# Nanobody variants against dynein light chain

The target is dynein light chain from Teleostei.

Target sequence: MAETAESKKEEADYKRLHSFPLIRHTDMPEEMRVETMELCVTACEKFATNNESAAKMIKESMDKKFGSSWHVVIGEGFGFEVTHEVKNLLYMFFGGSLAVCVWKCS

Starting nanobody sequence: EVQLVESGGGLVQPGRSLTLSCAASGSDLLAYLYGWYRQAPGKQRELVAAIYLKRINYADSVKGRFTISRDNAKNSIYLQMNSLRPEDTALYYCARIDYFDGPKDYWGQGTQVTVSS

Predicted starting complex, target first:
Amino acid sequence: MAETAESKKEEADYKRLHSFPLIRHTDMPEEMRVETMELCVTACEKFATNNESAAKMIKESMDKKFGSSWHVVIGEGFGFEVTHEVKNLLYMFFGGSLAVCVWKCS
Amino acid sequence: EVQLVESGGGLVQPGRSLTLSCAASGSDLLAYLYGWYRQAPGKQRELVAAIYLKRINYADSVKGRFTISRDNAKNSIYLQMNSLRPEDTALYYCARIDYFDGPKDYWGQGTQVTVSS
Repeated sequence: MAETAESKKEEADYKRLHSFPLIRHTDMPEEMRVETMELCVTACEKFATNNESAAKMIKESMDKKFGSSWHVVIGEGFGFEVTHEVKNLLYMFFGGSLAVCVWKCS
Repeated sequence: EVQLVESGGGLVQPGRSLTLSCAASGSDLLAYLYGWYRQAPGKQRELVAAIYLKRINYADSVKGRFTISRDNAKNSIYLQMNSLRPEDTALYYCARIDYFDGPKDYWGQGTQVTVSS
């Protein structure tokens, strides 16, 4: 019924955590998830103003480490629907509004 | 099974320091976002500090006084609290946070910090 003060506080805390990479959805195993997240963060920090360069770095590293073929989309305000190999999708947010989607499909 | 156990709380005088520890079992410290929360009597729980990989975030009220860190060898997360004030009095919780699908959050039992003369 009425929106509570608790609900508003949780939303404010959520916004504070937006400065972290936050997984929206993944079916990756835990170890692979960690490595992929670290790579995405590193690439987005290194190429903070050039999403194409960040995406290229992520794709090349994922192909090398986990085999081809990986695909990467980085941007704001996009929707997606892809076919991907099981346990090879990660969708995360970085910097509040920047979305990174990484998946394998040969 | 994920378990988080806090320790290091106590009664201290204003201006002193304490170090809180959070022993995390069943969870990889590098894989997840961890935070320290606190809840004072009659107040809502607030996020004090959070850590993921090399990234750290602090509440404005504790910046410059508190430091979060982790030790992967001991599978533990720390909160170094310096220049403590009476307003820092609270029950301090360690948490592993998964924001998007809520039910994956894990919380410790808390450790009490009381700052008083």

All complexes here are computer models, so the structures and binding outcomes are predicted rather than measured.

Step 1. Y32K in CDR1 and F100M in CDR3 together leave predicted affinity about level. K32 trades packing on target E30 for a salt bridge with target E38. M100 still lies against target L22, R24 and F93, adding contact with Y14 and a backbone hydrogen bond to I23. Methionine may be an adequate hydrophobic substitute, but neither swap is kept.

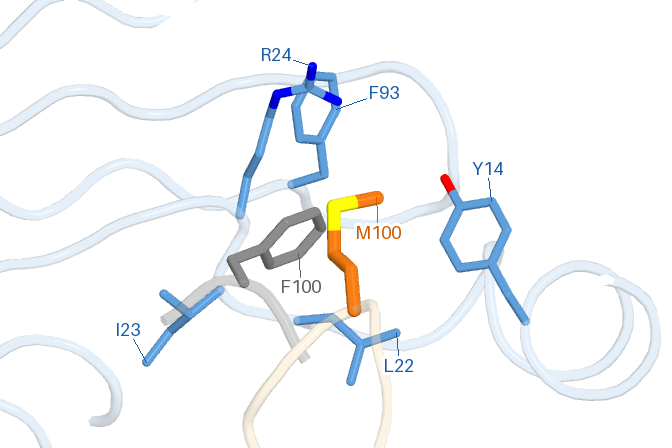
F100M, with the old binder overlaid on the new pose, shows the old side chain in gray, the new in orange and target Y14, L22, I23, R24 and F93 in blue. Only one of the repeated predictions is pictured each time, with dashes for its possible hydrogen bonds; some don't hold up in repeat predictions, and the text doesn't count them.

Step 2. L53T in CDR2 is predicted to be tolerated. The leucine has no consistent partner and the smaller threonine only grazes target E38, so little appears to be at stake. The starting sequence remains the working design.

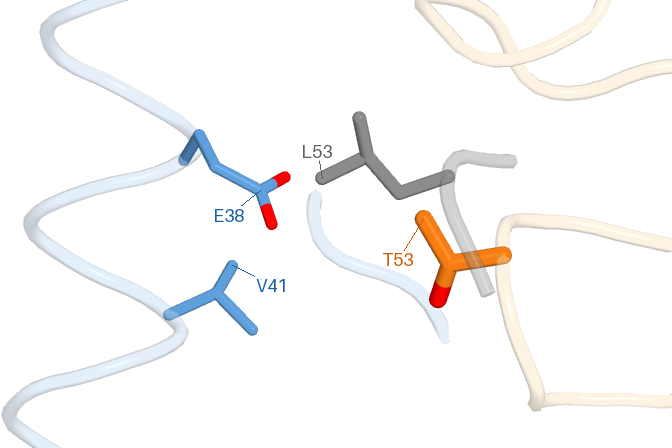
L53T is shown with target E38 and V41.

Step 3. A50W in CDR2 is predicted to be severely damaging. Alanine fits its methyl group against target F20, whereas the variant has no reliable binding pose. The large indole probably cannot fit that space, and A50 stays.

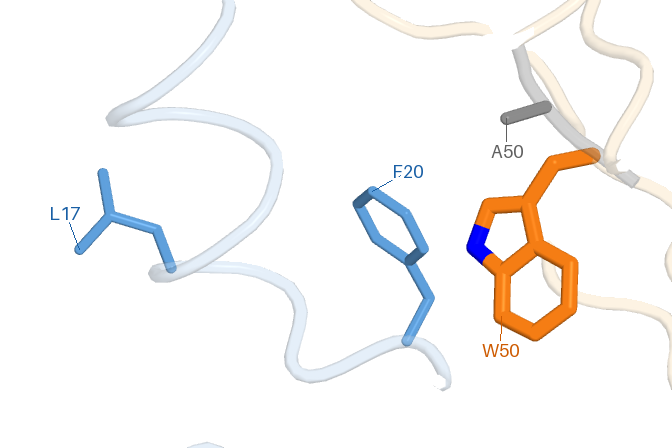
A50W is shown with target L17 and F20.

Step 4. With L33Y in CDR1 and I97Y in CDR3, predicted affinity is lower. The original side chains rest on target F20 and L17, respectively, and the variant cannot be placed with confidence. Bulkier rings with polar tips may suit this hydrophobic patch poorly, though neither swap is tested alone. Both are dropped.

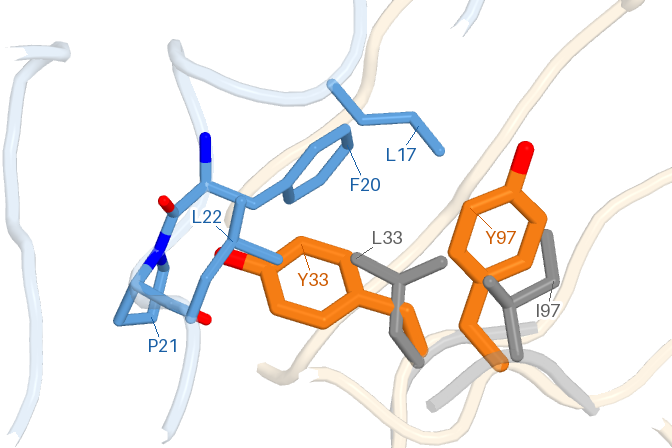
L33Y and I97Y, overlaid on the earlier pose, appear with target L17, F20, P21 and L22.

Step 5. L30R in CDR1 outperforms the working design in silico. Leucine only brushes target E38, while arginine lies against target V34, a contact that binder A31 gives up. Binder D28 also gains a backbone hydrogen bond to target E30. A long, positive side chain plausibly suits this acidic helix, although no salt bridge appears. L30R is carried forward.

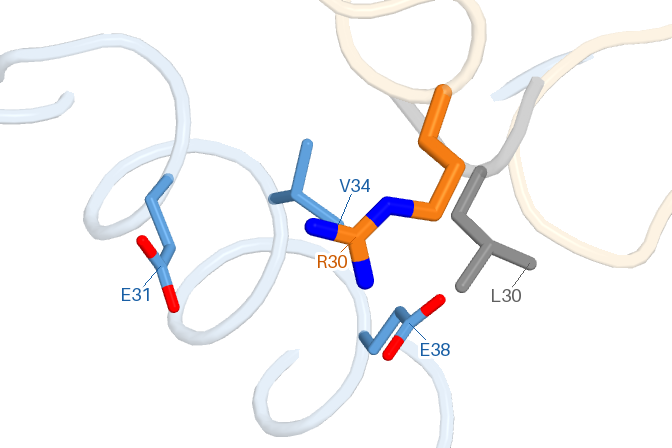
L30R is shown with target E31, V34 and E38.

Step 6. The CDR1 swap L33I gives lower predicted affinity. Leucine touches target L17 and F20, but isoleucine reaches only F20. Branching closer to the backbone may spoil the fit, and contacts gained elsewhere evidently do not compensate. L33 is retained.

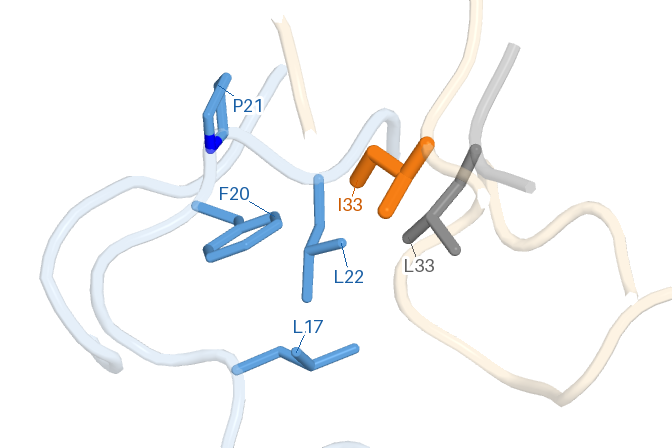
L33I is shown with target L17, F20, P21 and L22.

Step 7. A31M in CDR1 underperforms in silico. Methionine extends alanine's contact with target E30 to E31 and V34, but binder R30 leaves target V34 and binder D28 loses its hydrogen bond. The longer side chain seems to displace its neighbors, and it is not adopted.

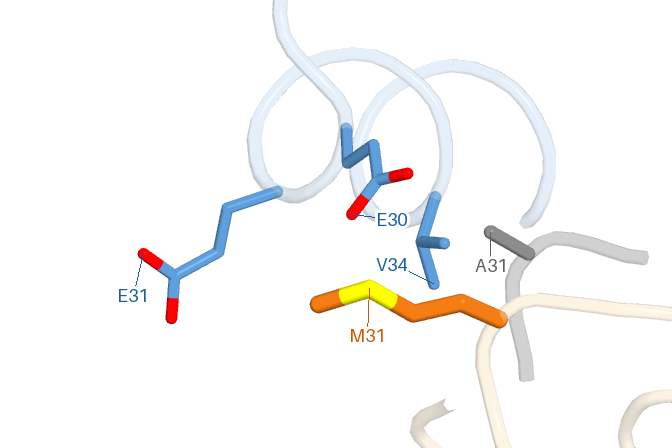
A31M is shown with target E30, E31 and V34.

Step 8. Y52R and N57G in CDR2, with Y99F in CDR3, are predicted to be tolerated as a set. R52 keeps tyrosine's contacts with target F20 and M37 and hydrogen-bonds to the backbone of target P21. G57 loses the hydrogen bond to target R16, while the ring at 99 moves from target I23 to Y14, L17, H18 and L22. Gains and losses may cancel, and the working design is unchanged.

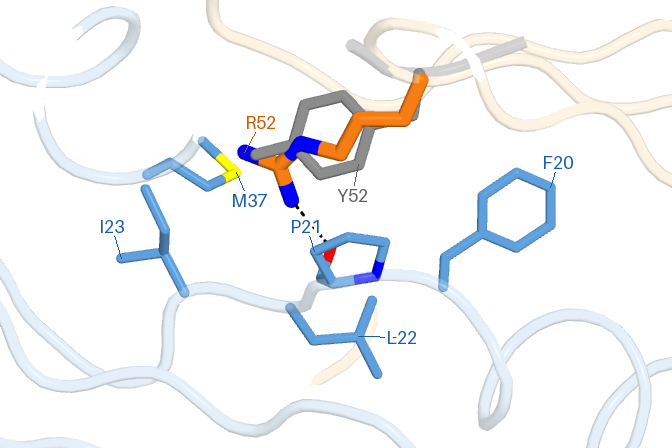
Y52R is shown with target F20, P21, L22, I23 and M37.

Step 9. Y32F is predicted to be damaging. The ring still meets target E30, but without the hydroxyl it cannot hydrogen-bond there. Binder D28, R30 and A31 also lose contacts, suggesting that the polar tip helps seat CDR1. Y32 stays.

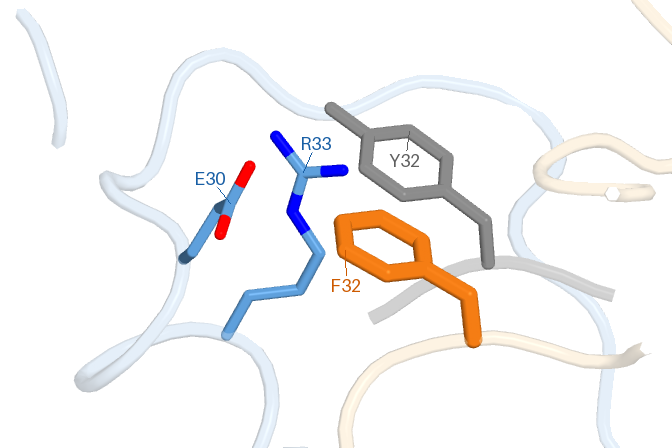
Y32F is shown with target E30 and R33.

Step 10. Combining Y52L, Y99F and F100G gives higher predicted affinity. L52 holds target F20 and P21 but releases M37, and binder L53 gains contact with target E38. The ring at 99 shifts from target I23 to Y14, L17 and L22, while G100 retains only a trace of phenylalanine's contact with target I23. This step alone cannot assign the credit, and all three swaps enter the working design.

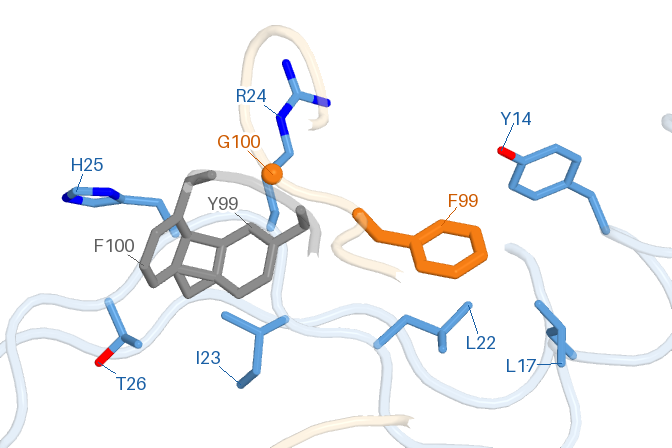
Y99F and F100G are shown with target Y14, L17, L22, I23 and R24.

Step 11. The reversions F99Y and G100F together outperform the new working design in silico. Y99 keeps the ring's contacts and adds a hydrogen bond to target H18. F100 covers target L22, I23, R24 and F93, a surface glycine hardly reaches. Both are kept. The design now differs from that of step 5 only by Y52L, which isolates the leucine as a predicted gain.

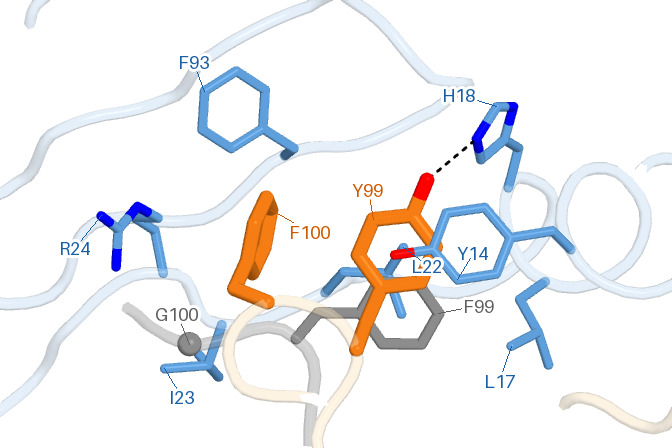
F99Y and G100F are shown with target Y14, H18, L22, R24 and F93.

Step 12. R30V, paired with R55N in CDR2, underperforms in silico. Position 30 moves from target V34 to E30 and R33. N55 still touches target F20 but loses arginine's salt bridge to target E45, hydrogen bond to S19 and contact with F94. The missing charge pair is a plausible cause, though either swap could contribute. Neither is kept.

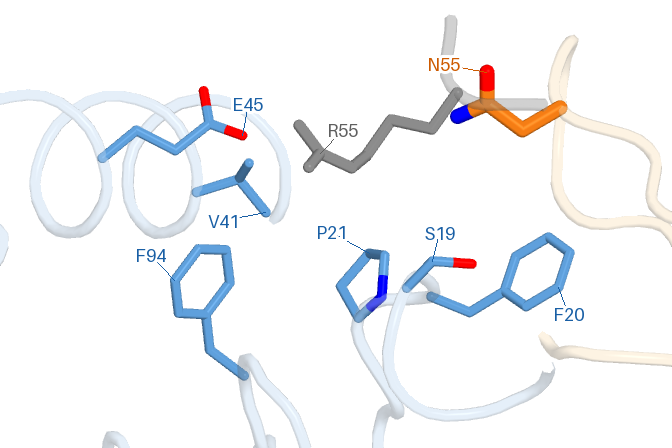
R55N is shown with target S19, F20, E45 and F94.

Step 13. With N57Y and F100Q, predicted affinity is much lower. Y57 stays against target R16 and F20 but lacks asparagine's hydrogen bond, and binder framework residue L47 loses its own bond to target R16. Polar Q100 leaves the strand surface that phenylalanine covers and only skims target Y14. Two anchoring points seem to weaken at once, and the pair is discarded.

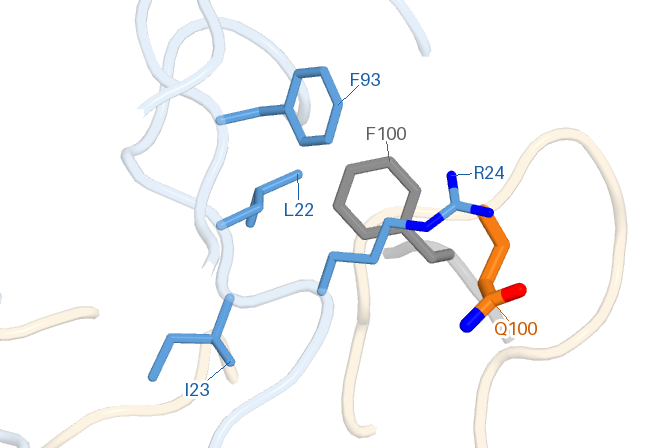
F100Q is shown with target L22, I23, R24 and F93.

Step 14. A31L with L33W is predicted to be severely damaging. The original residues contact target E30 and F20, respectively, but no dependable pose emerges for the variant. Crowding would fit the earlier enlargements at both positions, and the working design stands.

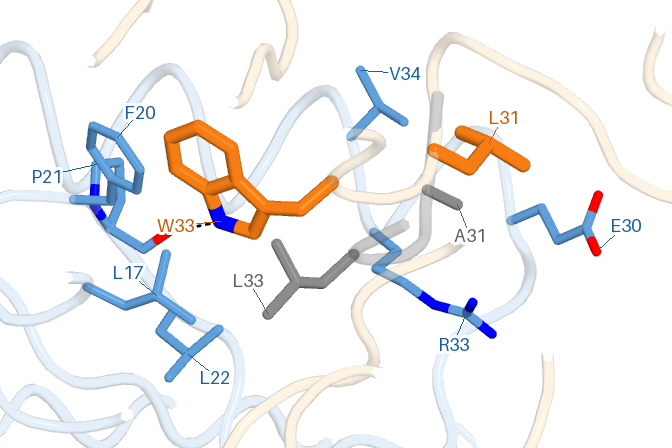
A31L and L33W are shown with target L17, F20, E30 and V34.

Step 15. S27D in CDR1 leaves predicted affinity essentially unchanged. Serine scarcely reaches target E30, and aspartate puts a like charge near it. Solvent may screen the repulsion at this peripheral site. The swap is not retained.

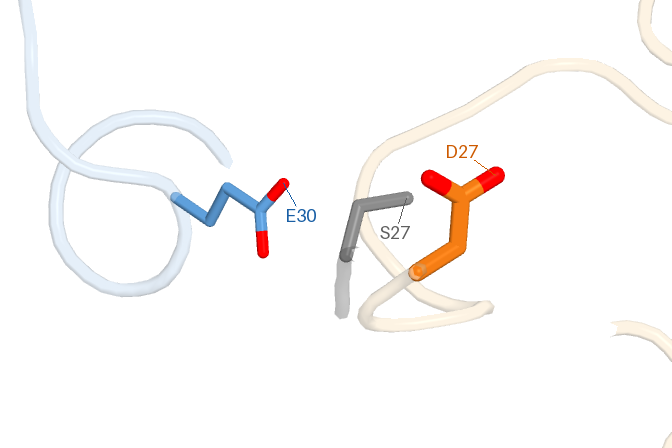
S27D is shown with target E30.

Step 16. R55K, together with P103E in CDR3, is predicted to be advantageous. Lysine preserves the salt bridge to target E45 and the packing on F20, exchanging target S19 and F94 for P21. Neither residue at binder position 103 makes a lasting contact. The contacts do not clearly explain the gain, and both swaps are carried forward.

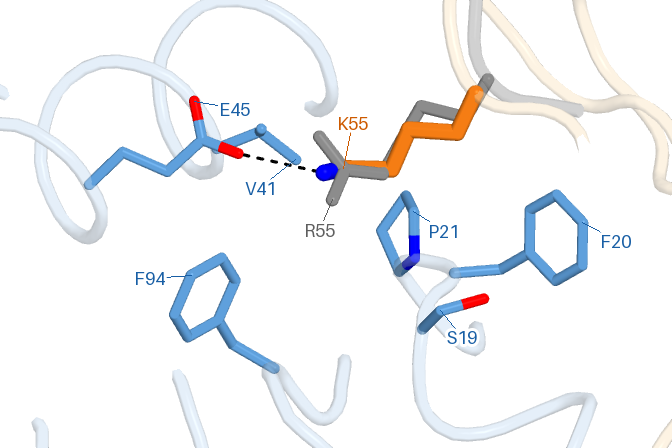
R55K is shown with target S19, F20, P21, E45 and F94.

Step 17. L52R plus F100G underperforms by a wide margin in silico. R52 touches target F20 and P21 as leucine does, but G100 surrenders the ring's broad contact. The pose shifts, and binder D28 separates from target E30. Removing a hydrophobic anchor while putting charge on a nonpolar patch may be responsible. Both swaps are dropped.

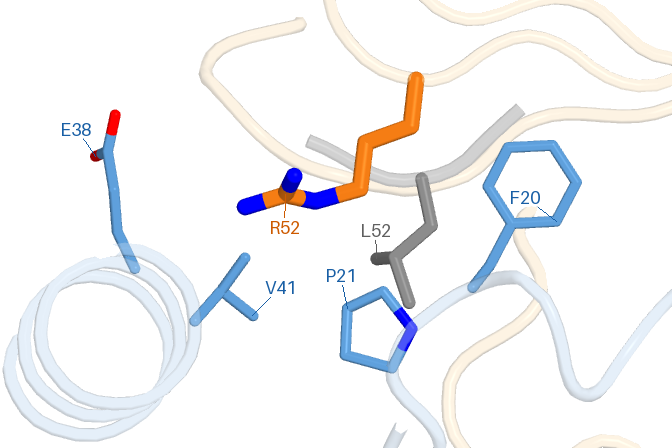
L52R is shown with target F20, P21, E38 and V41.

Step 18. For Y99F with F100G, predicted affinity is lower. F99 loses the hydrogen bond to target H18 and the contact with Y14, and G100 only grazes target I23 and R24. This mirrors step 11 and suggests that Y52L outweighs a cost from this pair in step 10. Y99 and F100 remain.

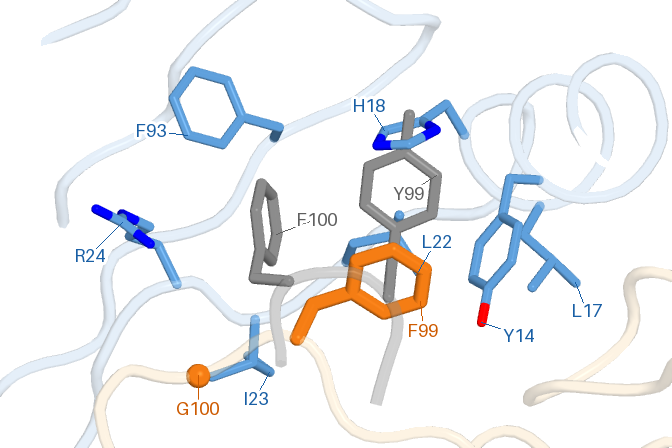
Y99F and F100G are shown with target Y14, H18, L22, I23, R24 and F93.

The best design is that of step 16, which carries L30R, Y52L, R55K and P103E and has far higher predicted affinity than the start.

Final sequence: EVQLVESGGGLVQPGRSLTLSCAASGSDLRAYLYGWYRQAPGKQRELVAAILLKKINYADSVKGRFTISRDNAKNSIYLQMNSLRPEDTALYYCARIDYFDGEKDYWGQGTQVTVSS

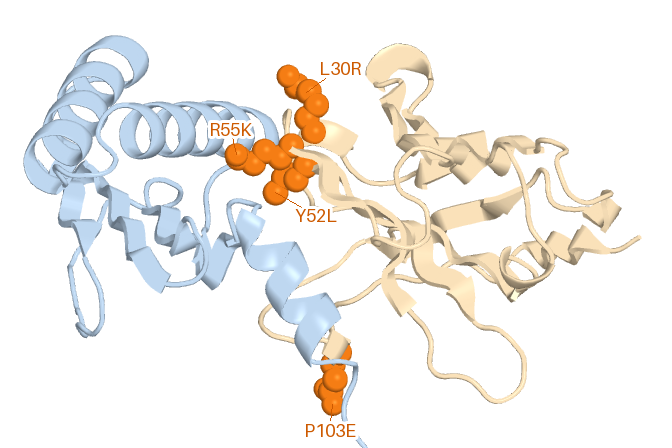
The final complex shows the target in pale blue and the binder in pale orange, with side chains that differ from the start as orange spheres.

The predictions favor a binder that covers target L17, F20 and P21 with hydrophobic side chains of modest size, namely leucine at 33 and 52 and alanine at 50. In CDR3 they prefer Y99, hydrogen-bonded to target H18, alongside a large nonpolar residue at 100 that spans target L22, R24 and F93. Around this core they favor a positive residue at 55 facing target E45, arginine at 30 along target V34, and a polar tip at 32, where tyrosine bonds to target E30. Binder L47 and N57 engage target R16, although glycine at 57 is tolerated in one combination.

The single swaps to avoid, by these predictions, are those that add bulk at binder position 31 or 50, put isoleucine at 33 or put phenylalanine at 32. Aromatic rings at 33 or 57, asparagine at 55, and glycine or glutamine at 100 also look unfavorable, though that evidence comes only from combined swaps.